# Minibinder design against a Paenibacillaceae DUF2634 protein

A tryptophan on a strand marked the binding site of the target, a DUF2634 domain-containing protein from Paenibacillaceae. Near it lay a hydrophobic patch and loops rich in aromatic and acidic residues. All structures and outcomes here were computed, and none was confirmed by experiment.

Target sequence: MDDREARLFRIEQLKQRITRDKSHGSLFDECIDALGSETRIYSLEASQNIVTTMVNTFNFTRWGRLDWNGFAYNGNLIRINELMKLEFINTNEDYQIIWDEYSLPVVESSLVKIIENFDDVIAVGFDTWIINFELGIIIENHHEGEITIGVKKLF

Starting binder sequence: SEEVLKLLEEVEELLKEYKEIIKKLGKSAEDNFAYNKVYGYYEEKRYYFSEKDPDPNSEKYEKQRRILIHAKKEIKILIKRAKEEQ

Computed backbone of the complex, before any changes:
């Protein structure tokens, strides 16, 4: 085992613990409680890297709006549970939750947990992005209530 | 109204403050996703409130005002974090 790798892992675990132990507000705490004990909360440093990855992976405009022209598939949802009707959605996969509120960490939970607790999830921030980077899937809840899904590449 | 125009001015000044702090750190404000979103909200709402002369009692007016309040909150957080980095 590389001693440097072991040290870096321990440092990241400490950063995650420090982030988790901070108060991020009552709505955030209620969301984490609802999502359950298997929910991962990233360190603030890791969270910023994930946001950068989101912006570089998906087609965001200069002003922070998704440009839906860059997706192989996109569509609007009236309700979040309509995701279960899409053939390419596996609700057992883990998704990352990114809020349009700079002070908040990125959170990871299974899509089924996110769907079951969607009202608690979207209440935390202004806009909400729910992303699986490996599959190239992004779900956006706009602050005016519009829910949109985009898939970069259909297989 | 005078309230919204004052809010626009506050956001503009905060955007300038952030940009100056980031410049002193040797960085570009435009490389920050949150900054770009705040700037976009500011430009869109400056246009809406200045050129549309909207009805201040309308639901649409209140929704646009809340976007500016969010933008102000966000840029204040960005400034706080940038000052901690100095």
């Amino acid at each position: 085992m590389d001693d440097r790798e072991a040290r870096l892992f321990r440092i990241e675990q400490l950063k995650q613990r420090i982030t988790r132990d901070k108060s991020h507000g009552s709505l955030f705490d209620e969301c984490i409680d609802a999502l359950g004990s298997e929910t991962r909360i990233y360190s603030l440093e890791a969270s910023q890297n994930i946001v950068t990855t989101m912006v570089n992976t998906f087609n965001f405009t200069r002003w922070g709006r998704l440009d839906w022209n860059g997706f192989a598939y996109n569509g609007n949802l009236i309700r979040i549970n309509e995701l279960m009707k899409l053939e390419f959605i596996n609700t057992n996969e883990d998704y990352q939750i990114i809020w349009d509120e700079y002070s908040l960490p990125v959170v990871e939970s299974s899509l089924v947990k996110i769907i079951e607790n969607f009202d608690d999830v979207i209440a935390v921030g202004f806009d909400t992005w729910i992303i699986n980077f490996e599959l190239g899937i992004i779900i956006e809840n706009h602050h005016e209530g519009e829910i949109t899904i985009g898939v970069k590449k259909l297989f | 109204s005078e309230e919204v125009l004052k809010l626009l001015e506050e956001v503009e000044e905060l955007l300038k403050e952030y940009k100056e702090i980031i410049k002193k750190l040797g960085k570009s404000a435009e490389d920050n996703f949150a900054y770009n979103k705040v700037y976009g909200y500011y430009e869109e709402k400056r246009y809406y409130f200045s050129e549309k002369d909207p009805d201040p009692n309308s639901e649409k007016y209140e929704k646009q005002r809340r976007i500016l309040i969010h933008a102000k909150k966000e840029i204040k957080i960005l400034i706080k974090r940038a000052k901690e980095e100095q």

The 86-residue binder met the target with its second and third helices. From helix 2, Phe33 and Lys37 both rested against that tryptophan, Trp129, while helix 3 ran past the target's Glu101, Tyr102, Phe126 and His143. Each candidate was made from the parent, meaning the best design so far, and its swaps were kept only if the prediction improved.

1. The complex bearing p.Ile67Tyr was predicted to be far looser than the parent's. In helix 3, Ile67 had leaned on target His143. Tyrosine kept that contact, hydrogen-bonded to the same residue's backbone and reached target Phe126. However, binder Tyr41 lost Phe126, and binder Lys37 lost its salt bridge to target Asp100, so the larger ring may have made its contacts at its neighbors' expense.

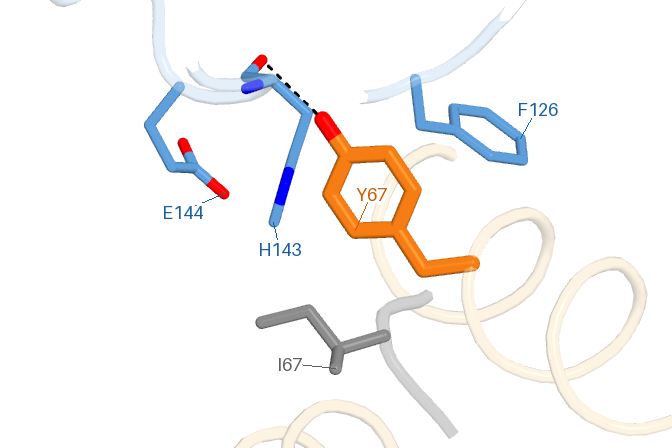
The p.Ile67Tyr swap, with the old side chain in gray, the new one in orange and target Phe126, His143 and Glu144 in blue. Throughout, dashed lines are the polar contacts of just the one model drawn; the description keeps to bonds found in a majority of the models.

2. By the model's reckoning, the candidate with p.Asn36Tyr, p.Gln64Leu and p.Arg81Gln was a much weaker binder than the parent. Binder Asn36 had grazed target Arg62 and Trp63, Gln64 had lacked a steady partner, and Arg81 had lain against target Tyr102. The candidate could not be placed reliably, and no single swap could be blamed.

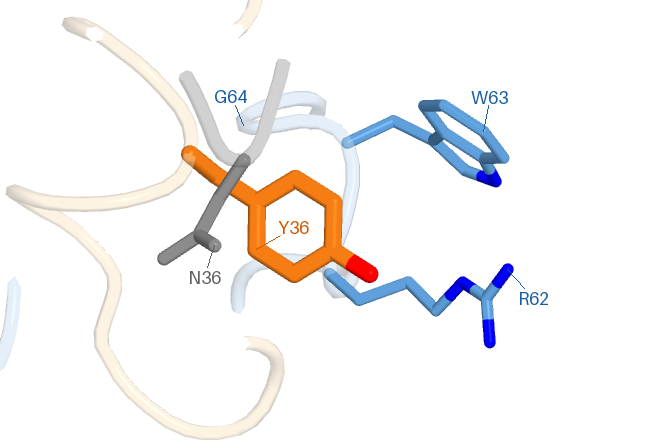
The p.Asn36Tyr swap beside target Arg62, Trp63 and Gly64.

3. Modeling suggested that, upon p.His70Leu, the binder lost affinity. Leucine touched target Phe126 from helix 3 as histidine had, but the binder shifted, and its Lys37 lost both a hydrogen bond to the target's Gly64 backbone and the salt bridge to Asp100. A purely hydrophobic side chain may have been a poor fit so near an acidic loop.

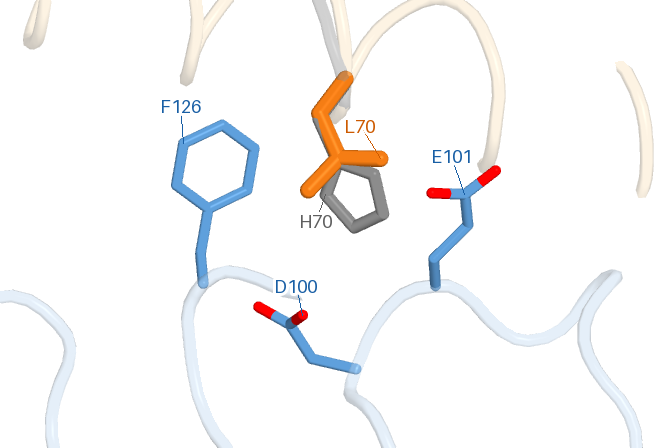
The p.His70Leu swap with target Asp100, Glu101 and Phe126, the parent laid onto the new pose.

4. With p.Asn36Asp, p.Tyr39Phe and p.Ile77Asp, the complex was expected to be much looser than the parent's. Binder Tyr39 had rested on target Trp63, and Ile77 on target Tyr102 and Ser103. No dependable arrangement emerged. Adding carboxylates near an already acidic site, one in place of a hydrophobic contact, was a plausible but unproven cause.

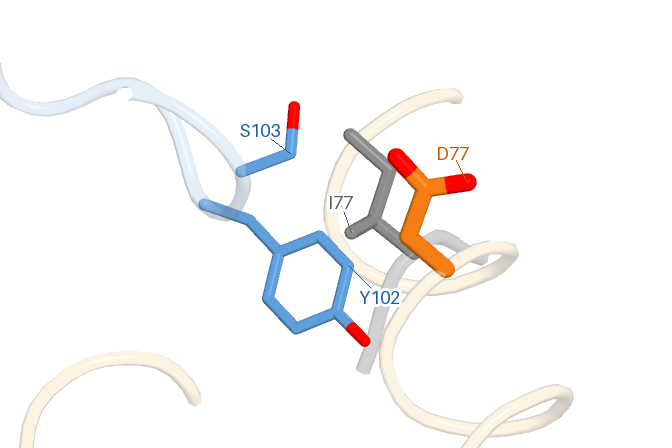
The p.Ile77Asp swap next to target Tyr102 and Ser103.

5. The model rated the candidate carrying p.Tyr41Met, p.Glu74Gln and p.Ile77Ser a weaker binder than the parent. Methionine gave up the tyrosine's contacts with target Phe126 and His143, and serine only brushed target Ser103, without the isoleucine's reach to Tyr102. Glutamine replaced a like-charge approach to target Asp100 with a hydrogen bond to its backbone, but any benefit was apparently outweighed.

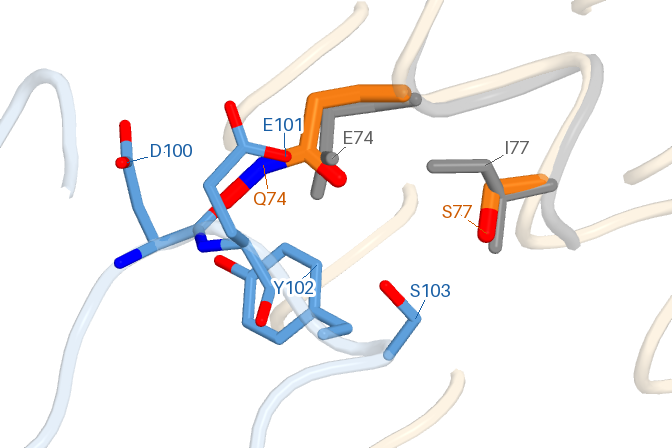
The p.Glu74Gln and p.Ile77Ser swaps along target Asp100, Glu101, Tyr102 and Ser103.

6. Upon p.Tyr41Met alone, the binder was predicted to lose affinity. Where the helix 2 tyrosine had met target Phe126 and His143, methionine merely skimmed target Asp100. Binder Lys37 also lost its bonds to target Gly64 and Asp100. This swap was thus harmful by itself, perhaps because a flexible chain could not replace a flat ring among aromatic partners.

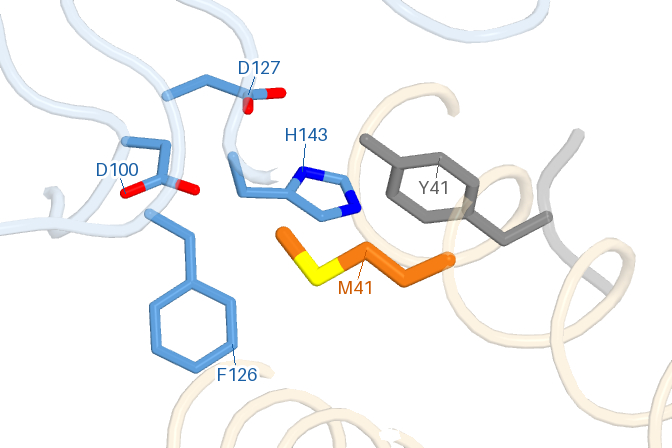
The p.Tyr41Met swap among target Asp100, Phe126, Asp127 and His143.

7. The complex bearing p.Tyr39Arg was predicted to be far tighter than the parent's. The helix 2 tyrosine had touched target Trp63, whereas arginine lay along target Arg62 and hydrogen-bonded to its backbone. That bond may have outweighed the closeness of the positive charges. Binder Lys37 and Tyr41 also settled against target Asp127, leaving Asp100 and Phe126 respectively. This candidate became the parent.

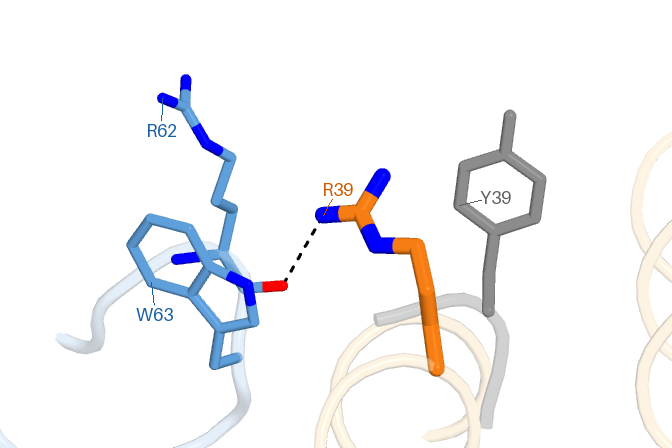
The p.Tyr39Arg swap beside target Arg62 and Trp63.

8. By the model's reckoning, the p.Glu30Pro candidate was a stronger binder than the parent. Glutamate had contacted target Gln48, and proline added Val51. Nearby, binder Ala29 met target Thr52, and binder Asp31 hydrogen-bonded to target Tyr102. Proline is often tolerated at the start of a helix, and here it may have steadied helix 2 while offering a nonpolar surface. The swap was carried forward.

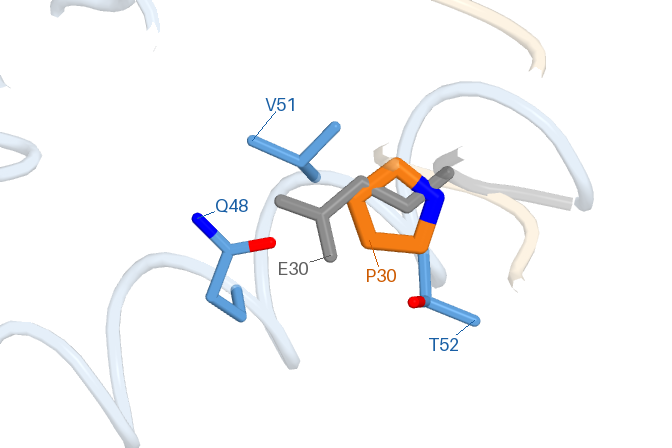
The p.Glu30Pro swap with target Gln48, Val51 and Thr52.

9. Modeling suggested that, upon p.Phe33Tyr, p.Asn36Tyr and p.Lys60Met, the binder lost much of its affinity. Binder Phe33 had nestled among target Met54, Val55, Phe60, Gly64 and Trp129, while Asn36 had touched target Arg62 and Lys60 had hardly reached target Glu144. Burying a hydroxyl in the hydrophobic patch could have been costly, but the structure was too uncertain to show this, and the other swaps may have contributed.

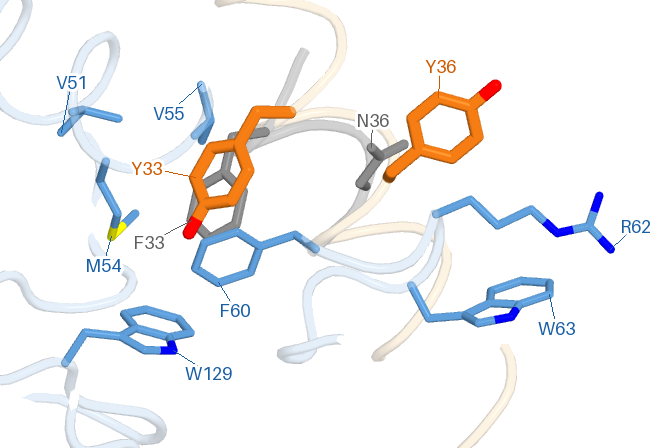
The p.Phe33Tyr and p.Asn36Tyr swaps on the parent's pose, with target residues including Met54, Val55, Phe60, Arg62 and Trp129.

10. With p.Ile22Lys, p.His70Asn and p.Glu74Gln, the computed complex was far looser than the parent's. Ile22, in binder helix 1, had made no steady target contact. Binder His70 had by now formed hydrogen bonds to target Asp100, and Glu74 had bonded to the backbone of target Tyr102. The candidate had no trustworthy placement, so disturbed contacts and a disturbed fold both remained possible explanations.

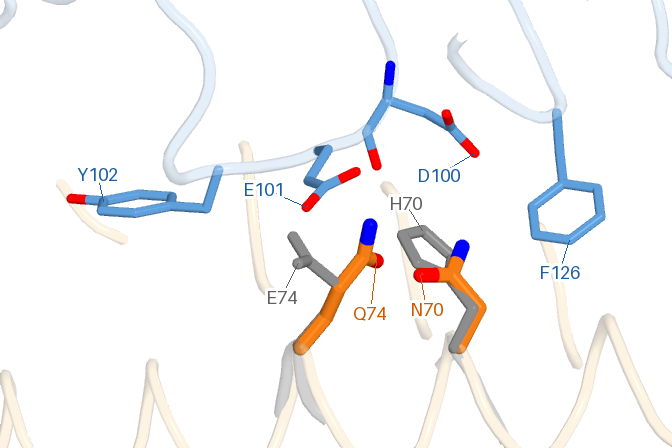
The p.His70Asn and p.Glu74Gln swaps on the parent's pose, with target Asp100, Glu101, Tyr102 and Phe126.

11. The model judged the candidate with p.Pro30Leu, p.Arg39Tyr and p.His70Asn a much weaker binder than the parent. Leucine still touched target Gln48 and Val51, but binder Ala29 and Asp31 lost their partners. Tyrosine returned to target Trp63, giving up the Arg62 backbone bond, and asparagine kept only target Phe126. Undoing the earlier gain at position 39 probably explained part of the decline.

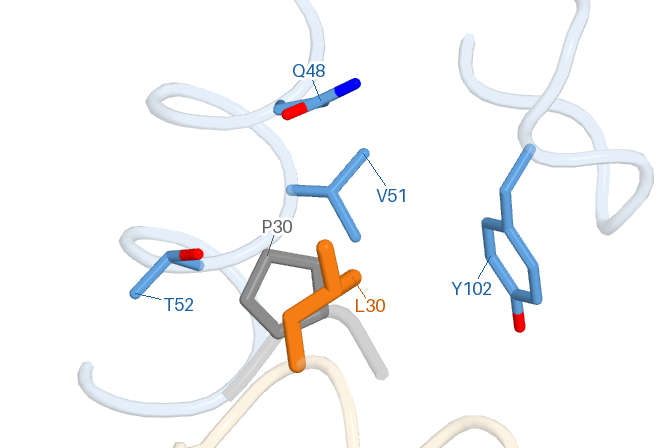
The p.Pro30Leu swap with target Gln48, Val51, Thr52 and Tyr102.

12. Upon p.Asn36Arg, p.Glu44Gln and p.Lys73Phe, predicted affinity fell sharply. Arginine brought a positive charge to a position touching target Arg62, and phenylalanine could not keep the lysine's salt bridge to target Glu101. Binder Glu44 had made only glancing contacts. Either of the first two effects might have mattered, but no reliable structure distinguished them.

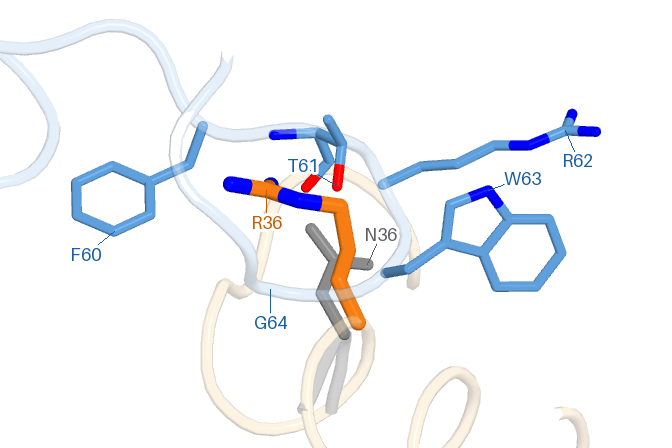
The p.Asn36Arg swap on the parent's pose, beside the target loop from Phe60 to Gly64.

13. The complex bearing p.Asp31Asn, p.Arg39Ser and p.Ile77Val was expected to be far looser than the parent's. Binder Asp31 and Ile77 had both contacted target Tyr102, and Arg39 had held the backbone of target Arg62. The shorter serine and valine may have fallen short of those partners, although the model found no convincing arrangement to confirm it.

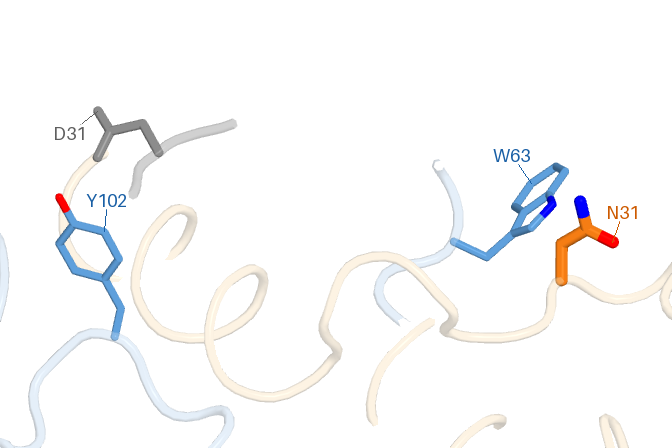
The p.Asp31Asn swap on the parent's pose, with target Trp63 and Tyr102.

14. By the model's reckoning, the p.Lys37Leu candidate was a far weaker binder than the parent. The lysine had lain against target Trp129, hydrogen-bonded to the Gly64 backbone and formed a salt bridge with Asp127. With leucine, the binder could no longer be positioned with confidence, suggesting that this spot needed the lysine's reach and charged tip as well as its hydrocarbon stem.

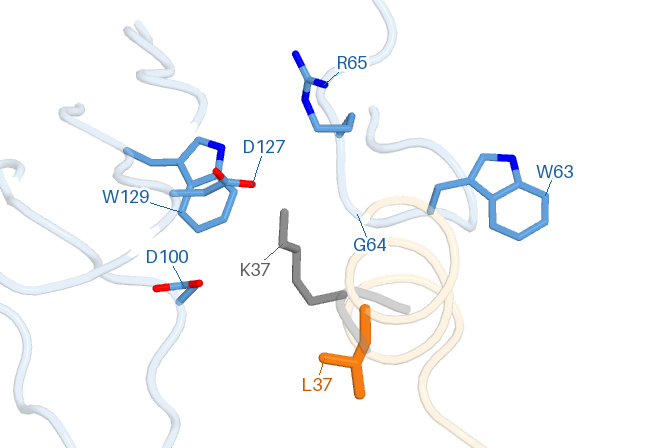
The p.Lys37Leu swap on the parent's pose, with target residues including Gly64, Asp100, Asp127 and Trp129.

15. Modeling suggested that, upon p.Lys27Met, p.Asn32Gln and p.Ala34Ile, the binder gained affinity. Binder positions 27, in a loop, and 32, in helix 2, had no steady target contact before or after. Isoleucine kept the alanine's contact with target Tyr102 and extended to Glu101. Binder Phe33 gained target Val51 but lost Gly64, and binder Asp31 let go of Tyr102. Fuller packing at position 34 was a plausible cause, though it was not tested alone. All three swaps were kept.

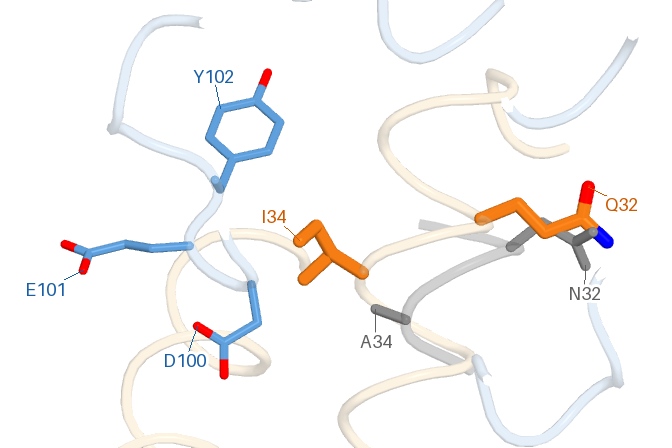
The p.Ala34Ile and p.Asn32Gln swaps with target Asp100, Glu101 and Tyr102.

16. The complex bearing p.Glu62Gln was predicted to be about as tight as the parent's. The helix 3 glutamate had only grazed target Thr19, and glutamine found no steady partner, so this peripheral charge seemed to matter little. The parent stayed unchanged.

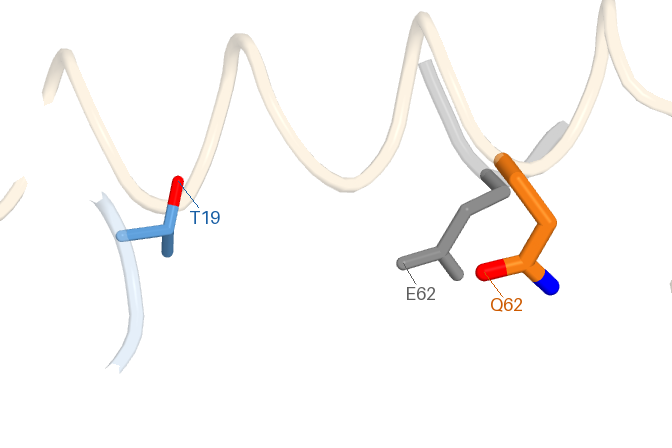
The p.Glu62Gln swap near target Thr19.

The best design was candidate 15, which carried p.Lys27Met, p.Glu30Pro, p.Asn32Gln, p.Ala34Ile and p.Tyr39Arg. Its interface was modeled with confidence, and it was predicted to bind far better than the starting design.

Final binder sequence: SEEVLKLLEEVEELLKEYKEIIKKLGMSAPDQFIYNKVRGYYEEKRYYFSEKDPDPNSEKYEKQRRILIHAKKEIKILIKRAKEEQ

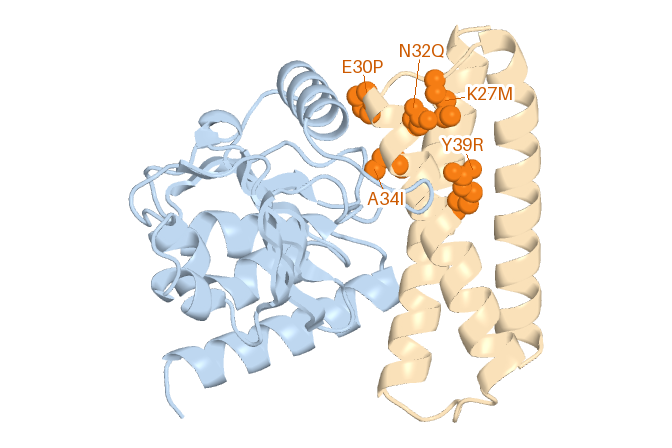
The whole final complex, with the target in pale blue, the binder in pale orange and side chains that differ from the start as orange spheres.

On binder helix 2, the predictions favored a long, positive Lys37 reaching target Gly64, Asp127 and Trp129, and an aromatic, hydrogen-bonding Tyr41 among target Asp100, Asp127 and His143. They also favored Arg39 at the backbone of target Arg62 and a compact Pro30 against target Gln48 and Val51. Single swaps supported each of these choices. Support for Phe33 in the hydrophobic patch, a small neutral Asn36 beside target Arg62 and a branched Ile34 on target Tyr102 came only from combined swaps.

On helix 3, the predictions favored a polar His70 between target Asp100 and Phe126, and isoleucine over tyrosine at position 67. Less directly, they supported a positive Lys73 opposite target Glu101 and a hydrophobic Ile77 on target Tyr102. The changes to avoid were nonpolar replacements for binder Lys37, Tyr41 or His70, and added bulk that won new contacts while displacing existing ones.